# Shaping a minibinder against MJ0726, swap by swap

The target is MJ0726, an uncharacterized protein from Methanocaldococcus jannaschii.

Target sequence: MTGCGSCGKIIKNIEKKYYNQLKEKDIVLVGGAVNLDDEEEVKKIMEIRKNSKVLIAVGSCAVSGGFQRMLIGLENGFPQRFVRIGDVVKVDYAIIGCPPDEEEVERIVKAVIEKDKEIVDSYLILKPYEVIAGKPIIDAYMKVNDVLLTSNKELCLGCDDKPINDEFCTGCGTCVAKCPANALTIDEKPKVNISKCIKCGTCFFNCIRVKEALLP

Starting minibinder sequence: SRPRRSFIRLLRLFYDLYPDLSPDLRRAIRRLIEVAERAEADPDNPDLYRQGMRRMHEFMLHFFEFLRRKYQ

A model of the two together, with the target as the first chain:
């Protein structure tokens, strides 16, 4: 799919290390956002899904659509509509991050190979979800973009002092761990120190709850 | 599949279609394309991987500023 190559590098390293186990169990890792206006990309992800028992989406682009999905609804219409992999095909597990930590990716992949439910369940990995294609998904992305960008406060999603809307937050702390400016702290829910925030949006792109924000 | 080549094409298209991009955003796009092209030619270089992540974060900062202006 379409992405900067960082998640692709992580995937390549994991595949070299676990080639036999991944092949034996038909476990496939995939990165990048899907360009709905590129028929070959759509066909490719459908073929990957058909030929795998377990499909793992790796990285914020694959899991949430990345910055590319935010181009939906720009003035004059951006000609390429990017969506997350799970909007096109069923995804069994999702590992968020831009990029995710390679050691954490490896640990999760090992747990999937070994069917270690205690580890898998502890990472807030997205369960299988239905494909929502066409106009409804585009309208949902426009609505999420509108909410994210009409805040009077920096780049925070409905967050006066939080990286994501309280309604959807699970308190997992991924946004805190990934903040490059160390602007986030967590008690029960994350809070943003606006004076430290560099307005990069990393917390949004690393949030697994984007699905709930996109689907009515 | 060539995810990085598609990424470079995406950034070029964005750069070309929106004449009101700020100078900082234009520079961030060019720098991100440059590191992506170098990484395509030298895919196992750890310095290019680290530089690519830095360029990506710089781009995201200016990209969100651009989007916020459009939605005001």
């Amino acid at each position: 799919m379409t992405g900067c190559g960082s998640c692709g590098k992580i995937i390549k390293n994991i595949e070299k290390k676990y080639y036999n186990q991944l092949k034996e169990k038909d476990i496939v890792l995939v990165g990048g956002a899907v360009n709905l206006d590129d028929e070959e990309e759509v066909k490719k992800i459908m073929e990957i899904r058909k030929n795998s028992k377990v499909l793992i989406a790796v990285g914020s682009c694959a899991v949430s659509g990345g910055f590319q999905r935010m181009l939906i609804g720009l003035e004059n219409g951006f000609p390429q509509r990017f969506v997350r992999i799970g909007d096109v095909v069923k995804v069994d597990y999702a590992i968020i991050g831009c990029p995710p930590d390679e050691e954490e990716v490896e640990r999760i992949v090992k747990a999937v190979i070994e069917k270690d439910k205690e580890i898998v369940d502890s990472y807030l990995i997205l369960k299988p979800y239905e494909v929502i294609a066409g106009k409804p998904i585009i309208d949902a992305y426009m609505k999420v973009n509108d909410v994210l960008l009409t805040s009077n406060k920096e780049l925070c999603l409905g967050c006066d002092d939080k990286p994501i809307n309280d309604e959807f937050c699970t308190g997992c702390g991924t946004c805190v761990a990934k903040c490059p400016a160390n602007a986030l702290t967590i008690d029960e829910k994350p809070k943003v120190n606006i004076s430290k925030c560099i307005k990069c949006g990393t917390c949004f792109f690393n949030c697994i709850r984007v699905k709930e924000a996109l689907l009515p | 599949s060539r995810p990085r080549r598609s990424f470079i094409r995406l950034l070029r298209l964005f750069y070309d279609l929106y004449p009101d991009l700020s100078p900082d955003l234009r520079r961030a796009i060019r720098r991100l394309i440059e590191v992506a092209e170098r990484a395509e030619a030298d895919p196992d270089n750890p310095d290019l991987y680290r530089q690519g992540m830095r360029r990506m974060h710089e781009f995201m900062l200016h990209f969100f500023e651009f989007l916020r202006r459009k939605y005001q």

All structures and effects on binding here are computed, not measured, and reflect how a prediction judges the interface.

## The helix ends and the target's Phe78 patch

The first design puts leucine in place of the binder's Tyr71, which rests against target Leu149 at the end of helix 3. Once this swap is adopted, the binder is predicted to bind about as before, so the starting design remains the running best. Leu71 meets target Asn152 and Lys153 instead, suggesting that this helix end can settle without an aromatic ring.

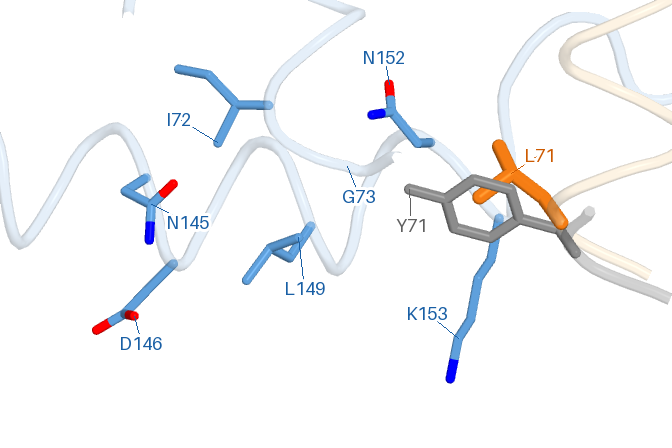
Leucine in place of Tyr71 near target Leu149, Asn152 and Lys153, with the old side chain gray, the new one orange and target residues blue. In every panel, a dashed line is a polar contact in that particular model; the text follows the consensus of the predictions, so the two can differ.

Next come valine in place of Leu13 and leucine in place of Tyr18. Leu13, on helix 1, touches target Phe78 and Pro79. Tyr18, in the following loop, touches target Leu74 and Phe78 and hydrogen-bonds to the Glu75 backbone. Relative to the running best, the pair probably disfavors complex formation in the model, and it is dropped. Val13 keeps the same partners, but Leu18 only grazes the target and the binder shifts. Losing tyrosine's reach and hydroxyl may be responsible, though neither swap is tested alone.

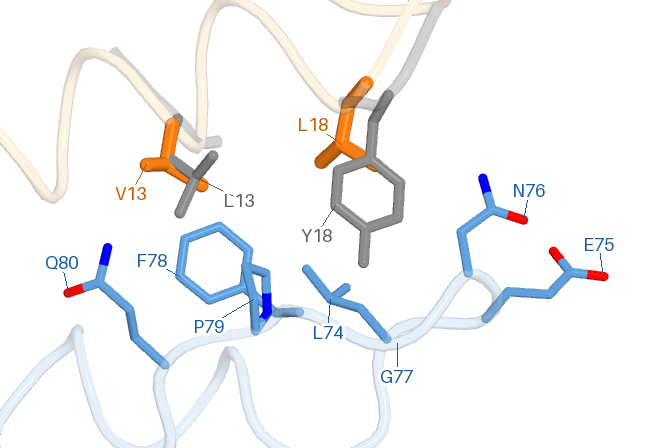
Valine in place of Leu13 and leucine in place of Tyr18, beside target Leu74, Glu75, Phe78 and Pro79.

On helix 3, tryptophan goes in place of both Phe64 and Tyr71. Phe64 lies against a patch including target Met70, Leu155 and Phe205, and Tyr71 against target Leu149. According to the prediction, the binder is no better or worse at holding the target, and neither swap is kept. Trp64 retains much of its patch, while Trp71 moves to target Ile138 and Met142 and hydrogen-bonds to Asp139. The larger rings seem to trade one adequate fit for another.

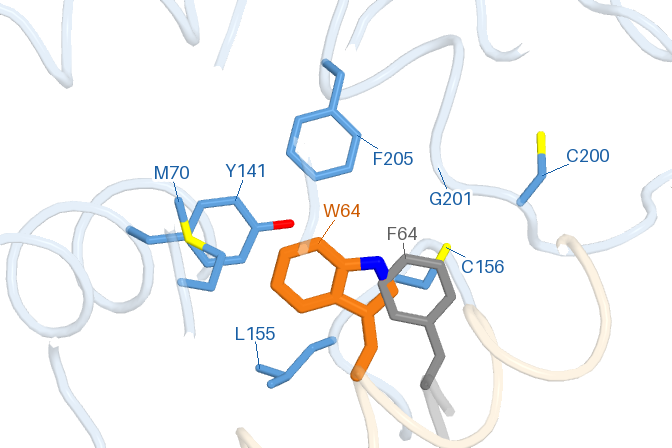
Tryptophan in place of Phe64, among target Met70, Tyr141, Leu155 and Phe205.

Back on helix 1, a design has glutamate in place of Pro3, which brushes target Met1, Thr2 and Gly3, and glutamine in place of Leu13, beside target Phe78 and Pro79. For the modelled complex, this is a slightly affinity-enhancing change, and it becomes the running best. Glu3 settles against the start of the target chain, while Gln13 stays on target Phe78 and hydrogen-bonds to Gln80. Glutamine can both pack and bond, which may suit this spot, but either swap could account for the gain.

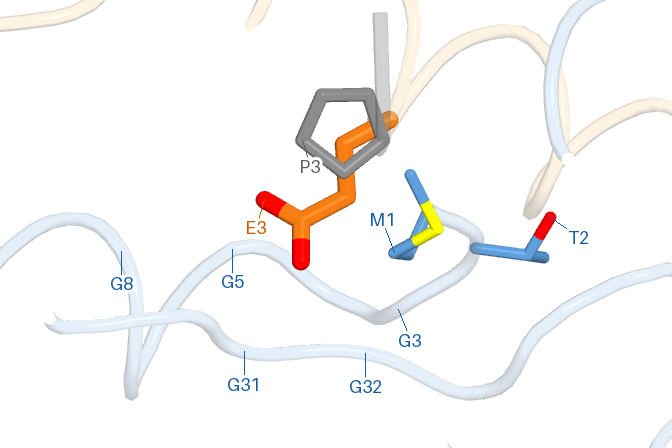
Glutamate in place of Pro3, next to target Met1, Thr2 and Gly3.

Valine then goes in place of Leu10, a helix 1 residue surrounded by target Phe67, Gln68, Leu71, Phe78 and Phe82. Bearing this swap, the binder is expected to bind slightly more strongly, and Val10 is carried forward. It keeps the target's phenylalanines while letting go of Gln68 and Leu71. A smaller hydrophobic side chain may fit more comfortably among those rings.

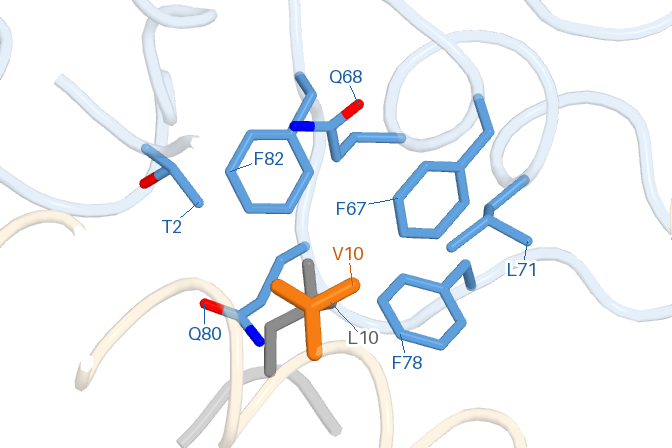
Valine in place of Leu10, facing target Phe67, Phe78 and Phe82.

## Helix 3 and the target's N-terminus

The next design has glutamine in place of Leu21, a loop residue with no lasting target contact, and histidine in place of Met60, which touches target Phe67 and Phe205 from helix 3. With both adopted, computed binding is about as tight as before, and the running best stands. Gln21 remains off the interface and His60 turns to target Cys98, so methionine's particular contacts look dispensable.

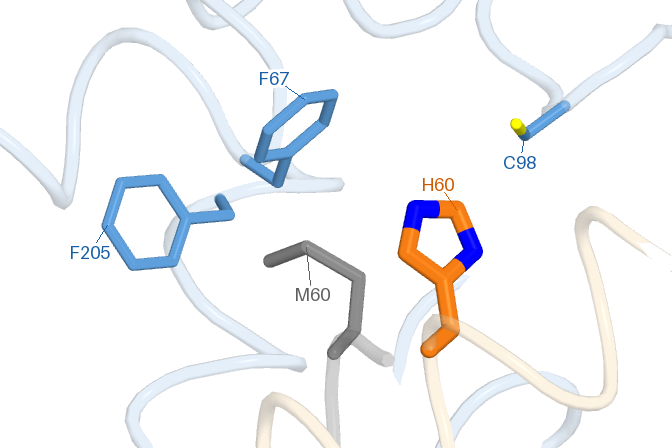
Histidine in place of Met60, with target Phe67, Cys98 and Phe205.

Another design pairs asparagine in place of the binder's Ser6 with glutamine in place of Tyr71. The serine, on helix 1, hydrogen-bonds to target Thr2. The tyrosine now touches target Leu74 and Ile138 and bonds to the Glu75 backbone. Relative to the running best, the pair is predicted to disfavor complex formation and is set aside. Asn6 bonds to target Glu41 instead, while Gln71 retains only target Ile138. Either the rerouted bond or the loss of a hydrophobic side chain could explain the decline.

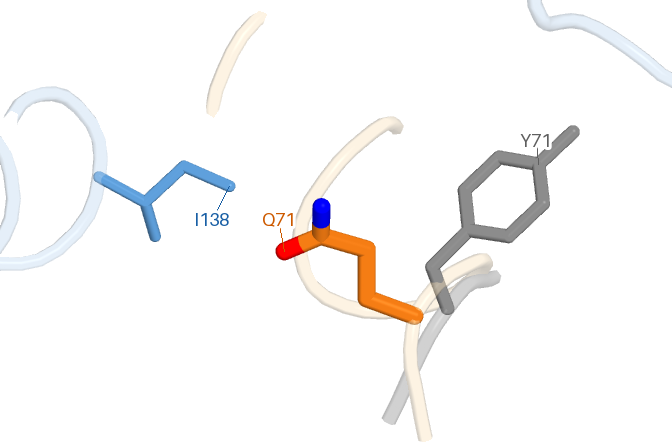
Glutamine in place of Tyr71 near target Ile138, with the old binder laid onto the new pose.

Asparagine in place of binder Ser6 returns, now with histidine in place of Met60, altering the contacts with target Thr2 and with target Phe67 and Phe205. According to the prediction, the binder holds the target about equally well, and neither swap is kept. Asn6 again bonds to target Glu41, and His60 touches target Cys98 and Phe205. Since asparagine is tolerated here, Gln71 becomes the likelier cause of the previous loss.

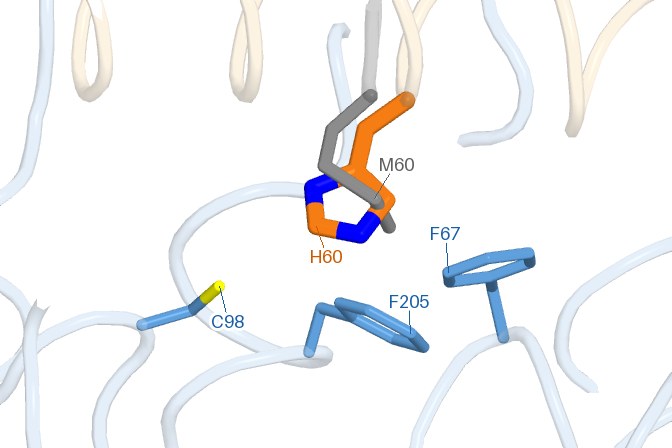
Histidine in place of Met60, shown beside target Phe67, Cys98 and Phe205.

Now leucine goes in place of Glu3, which lies along target Met1 to Gly3, and methionine in place of Phe64, which touches target Met70, Tyr141, Gly201 and Phe205. For the modelled complex, the change is roughly affinity-neutral and is not retained. Leu3 keeps the same neighbors and adds a backbone hydrogen bond to target Gly3. Met64 lies against target Tyr141, Asn145 and Leu149. Neither the charge at position 3 nor the ring at 64 appears essential.

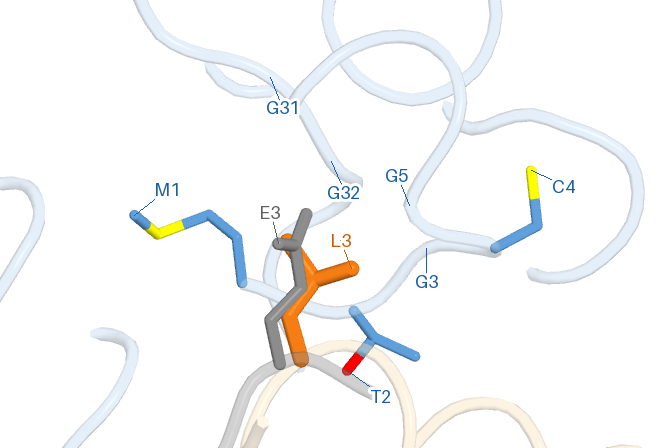
Leucine in place of Glu3, alongside target Met1, Thr2 and Gly3.

## Around the target's Cys4, Cys98 and Lys196

Two helix 3 swaps follow: glutamine in place of Gly52, which has no stable target contact, and arginine in place of Leu61, which touches target Cys200. Bearing both, the binder is predicted to bind more strongly, and this becomes the running best. Gln52 hydrogen-bonds to the target's Cys4 backbone and Ser6, while Arg61 rests on target Lys196. The binder's His57 also gains a bond to the target's Cys98 backbone. Reaching polar partners where glycine had no side chain plausibly helps, although the gain belongs to the pair.

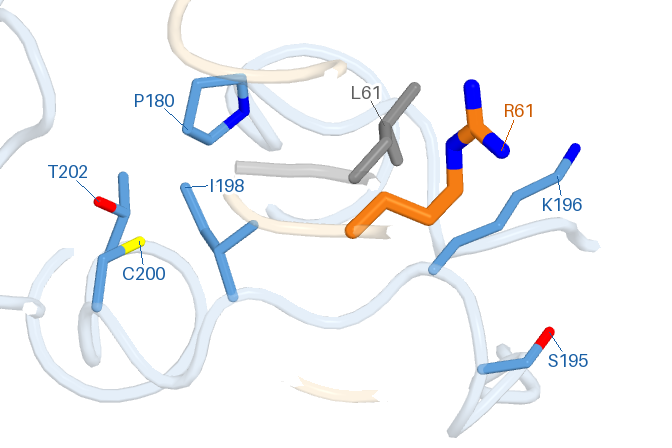
Arginine in place of Leu61, near target Lys196, Ile198 and Cys200.

A single swap puts valine in place of His57, the helix 3 residue that touches target Cys98 and Pro180 and makes that backbone bond. Once it is adopted, the binder is expected to bind more loosely, so histidine stays. Val57 touches target Ala181 and Ile198 instead, and binder Gln52 loses its bond to target Ser6. Valine's side chain cannot hydrogen-bond, and its new packing apparently fails to replace this polar network.

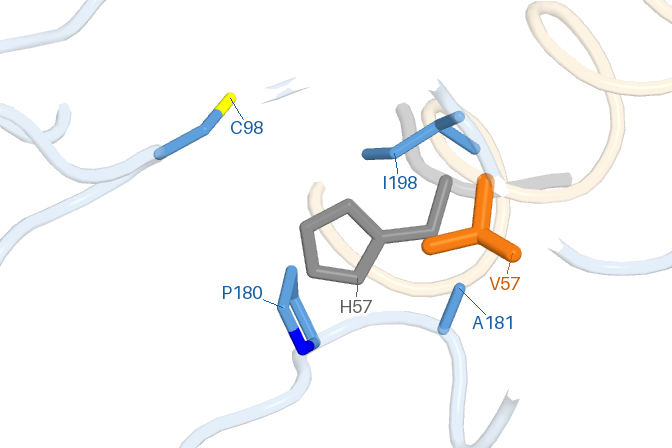
Valine in place of His57, with target Cys98, Pro180, Ala181 and Ile198.

Next is tryptophan in place of Arg61, the neighbor of target Lys196. Relative to the running best, it seems to leave predicted complex formation unaffected, and arginine remains. Trp61 hydrogen-bonds to the backbone of target Ser195 and Lys196 and touches Ile198. The contacts do not explain why this fuller fit earns nothing.

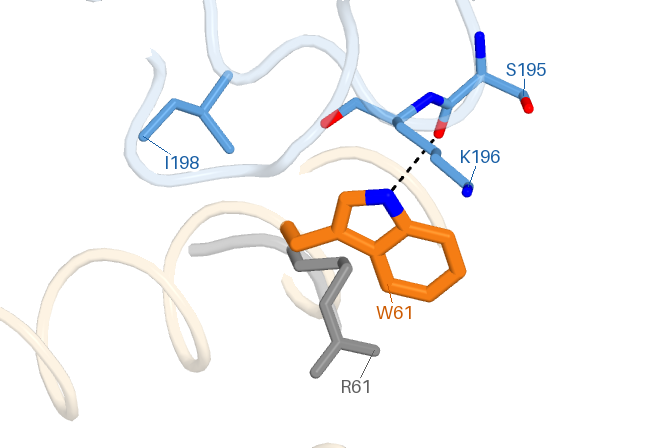
Tryptophan in place of Arg61, against target Ser195, Lys196 and Ile198.

Proline returns in place of Glu3, beside target Met1 to Gly3, along with histidine in place of Met60, which now touches target Ile198. The prediction finds the binder no better or worse at holding the target, so the running best is unchanged. Pro3 touches target Met1 and makes a backbone bond with Gly3, while His60 meets target Cys98 and Phe205. Both positions again look permissive, hinting that Gln13 may have mattered more than Glu3 earlier.

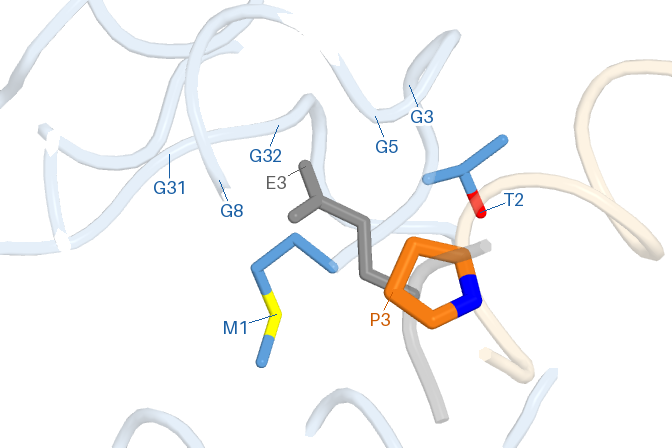
Proline in place of Glu3, by target Met1, Thr2 and Gly3.

The following design has valine in place of Ala39, away from the target on helix 2, and asparagine in place of Met53, which covers target Cys4, Ser6, Cys98 and Pro99 from helix 3. For the computed complex, this is an essentially affinity-neutral change and is left behind. Val39 stays clear of the target, while Asn53 bonds to target Ser6 and keeps Pro99. The hydrogen bond may offset the lost packing.

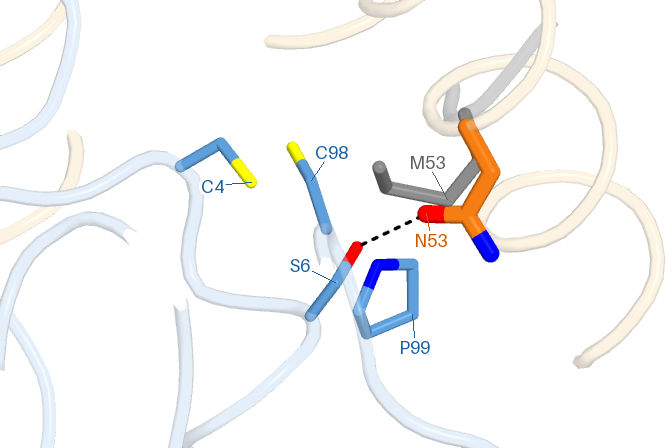
Asparagine in place of Met53, among target Cys4, Ser6, Cys98 and Pro99.

## Along helix 3 and the loop before it

Tryptophan now goes in place of Asp44, a loop residue salt-bridged to target Lys9, and isoleucine in place of Leu67, which touches target Met70. Bearing these swaps, the modelled binder probably binds less strongly, and both are dropped. Trp44 finds no lasting partner, and Ile67 moves to target Leu74 and Met142. The same salt bridge also vanishes in some neutral designs, so its loss alone is an unlikely explanation. Isoleucine's branching near the backbone, less favorable in a helix, might contribute.

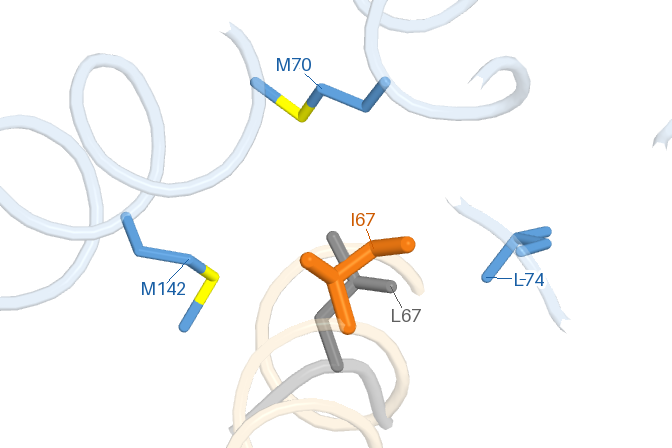
Isoleucine in place of Leu67 near target Met70, Leu74 and Met142, with the old binder laid onto the new pose.

Another pair is tyrosine in place of Gln52, which bonds to target Cys4 and Ser6, and isoleucine in place of Phe59, which leans on target Phe67. Once these are adopted, the binder is predicted to bind far more loosely, and the running best stands. Tyr52 keeps the bond to target Cys4 but loses the one to Ser6, and Ile59 has no sustained target contact. Lost aromatic packing, a disrupted polar fit or both could be responsible.

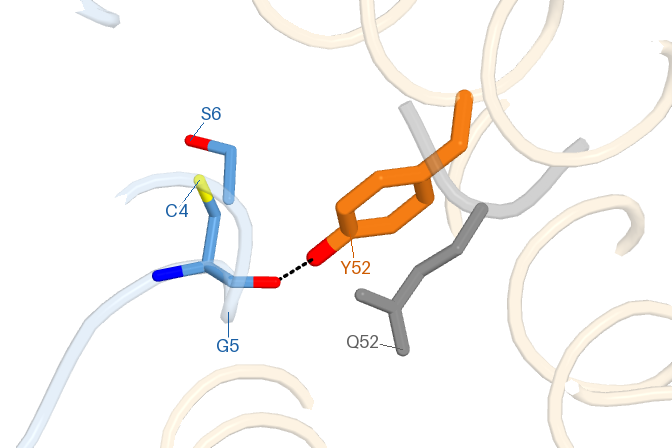
Tyrosine in place of Gln52, beside target Cys4, Gly5 and Ser6.

Threonine in place of Arg61 revisits the contact with target Lys196. Relative to the running best, it appears to leave modelled complex formation unaffected and is not kept. Thr61 still touches that lysine and bonds to its backbone. With such different side chains performing alike here, Gln52 looks the likelier source of the earlier paired gain, though it is never added alone.

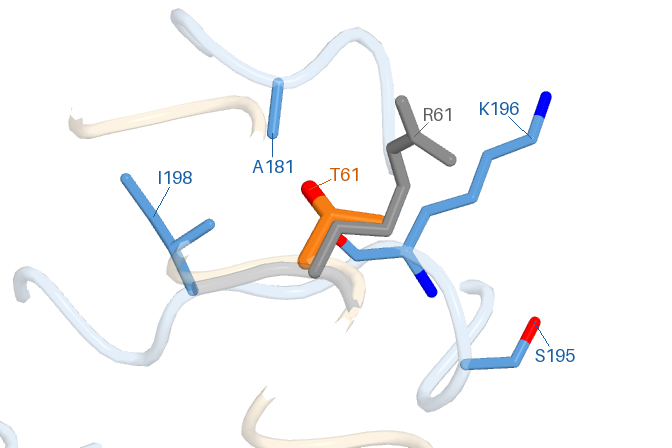
Threonine in place of Arg61, near target Ser195, Lys196 and Ile198.

Aspartate goes in place of Met53, over target Cys4, Ser6, Cys98 and Pro99. According to the prediction, the binder holds the target about as well as before, so methionine stays. Like asparagine, Asp53 bonds to target Ser6 and touches Pro99, again suggesting that a polar contact can stand in for broader packing here.

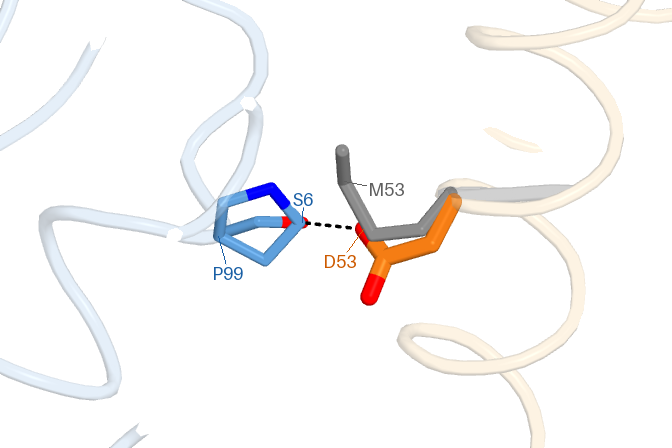
Aspartate in place of Met53 by target Ser6 and Pro99, with the old binder laid onto the new pose.

## The whole interface

The best design overall carries Glu3, Val10, Gln13, Gln52 and Arg61. It is predicted to bind far better than the start, with a confidently modelled interface.

Final sequence: SRERRSFIRVLRQFYDLYPDLSPDLRRAIRRLIEVAERAEADPDNPDLYRQQMRRMHEFMRHFFEFLRRKYQ

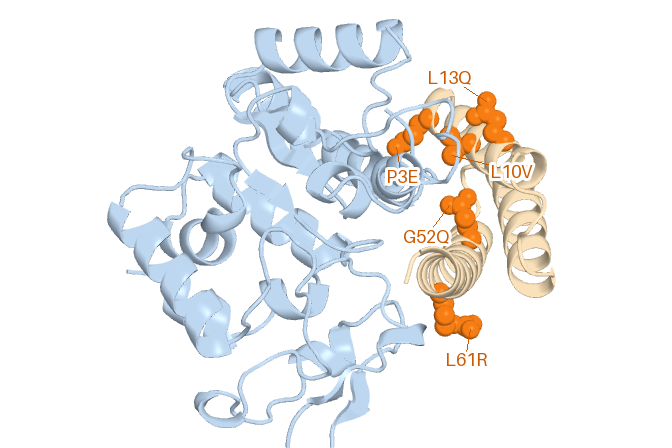
The final complex, with the target pale blue, the binder pale orange and side chains that differ from the start as orange spheres.

The predictions favor a hydrophobic binder face over the target's Phe67, Met70, Leu71, Leu74 and Phe78. The binder's Phe7, Val10, Leu11, Phe14, Met56, Phe59, Phe63 and Leu67 supply it, although most are never varied. At position 10, compact valine has a slight edge over leucine.

Around that core, they favor side chains that both pack and hydrogen-bond. The clearest case is the binder's His57, at the target's Cys98 backbone. Paired swaps also support glutamine at 52 for target Cys4 and Ser6 and, more tentatively, glutamine at 13 for target Gln80 and tyrosine at 18 for the target's Glu75 backbone. Binder positions 3, 53, 60, 61 and 64 accept varied chemistry, and extra bulk at 61, 64 or 71 brings no predicted benefit.

The predictions argue against valine at 57 and, most strongly, tyrosine at 52 combined with isoleucine at 59. They also disfavor glutamine at 71, at least alongside asparagine at 6. Two other pairs are probably best avoided: valine at 13 with leucine at 18, and tryptophan at 44 with isoleucine at 67.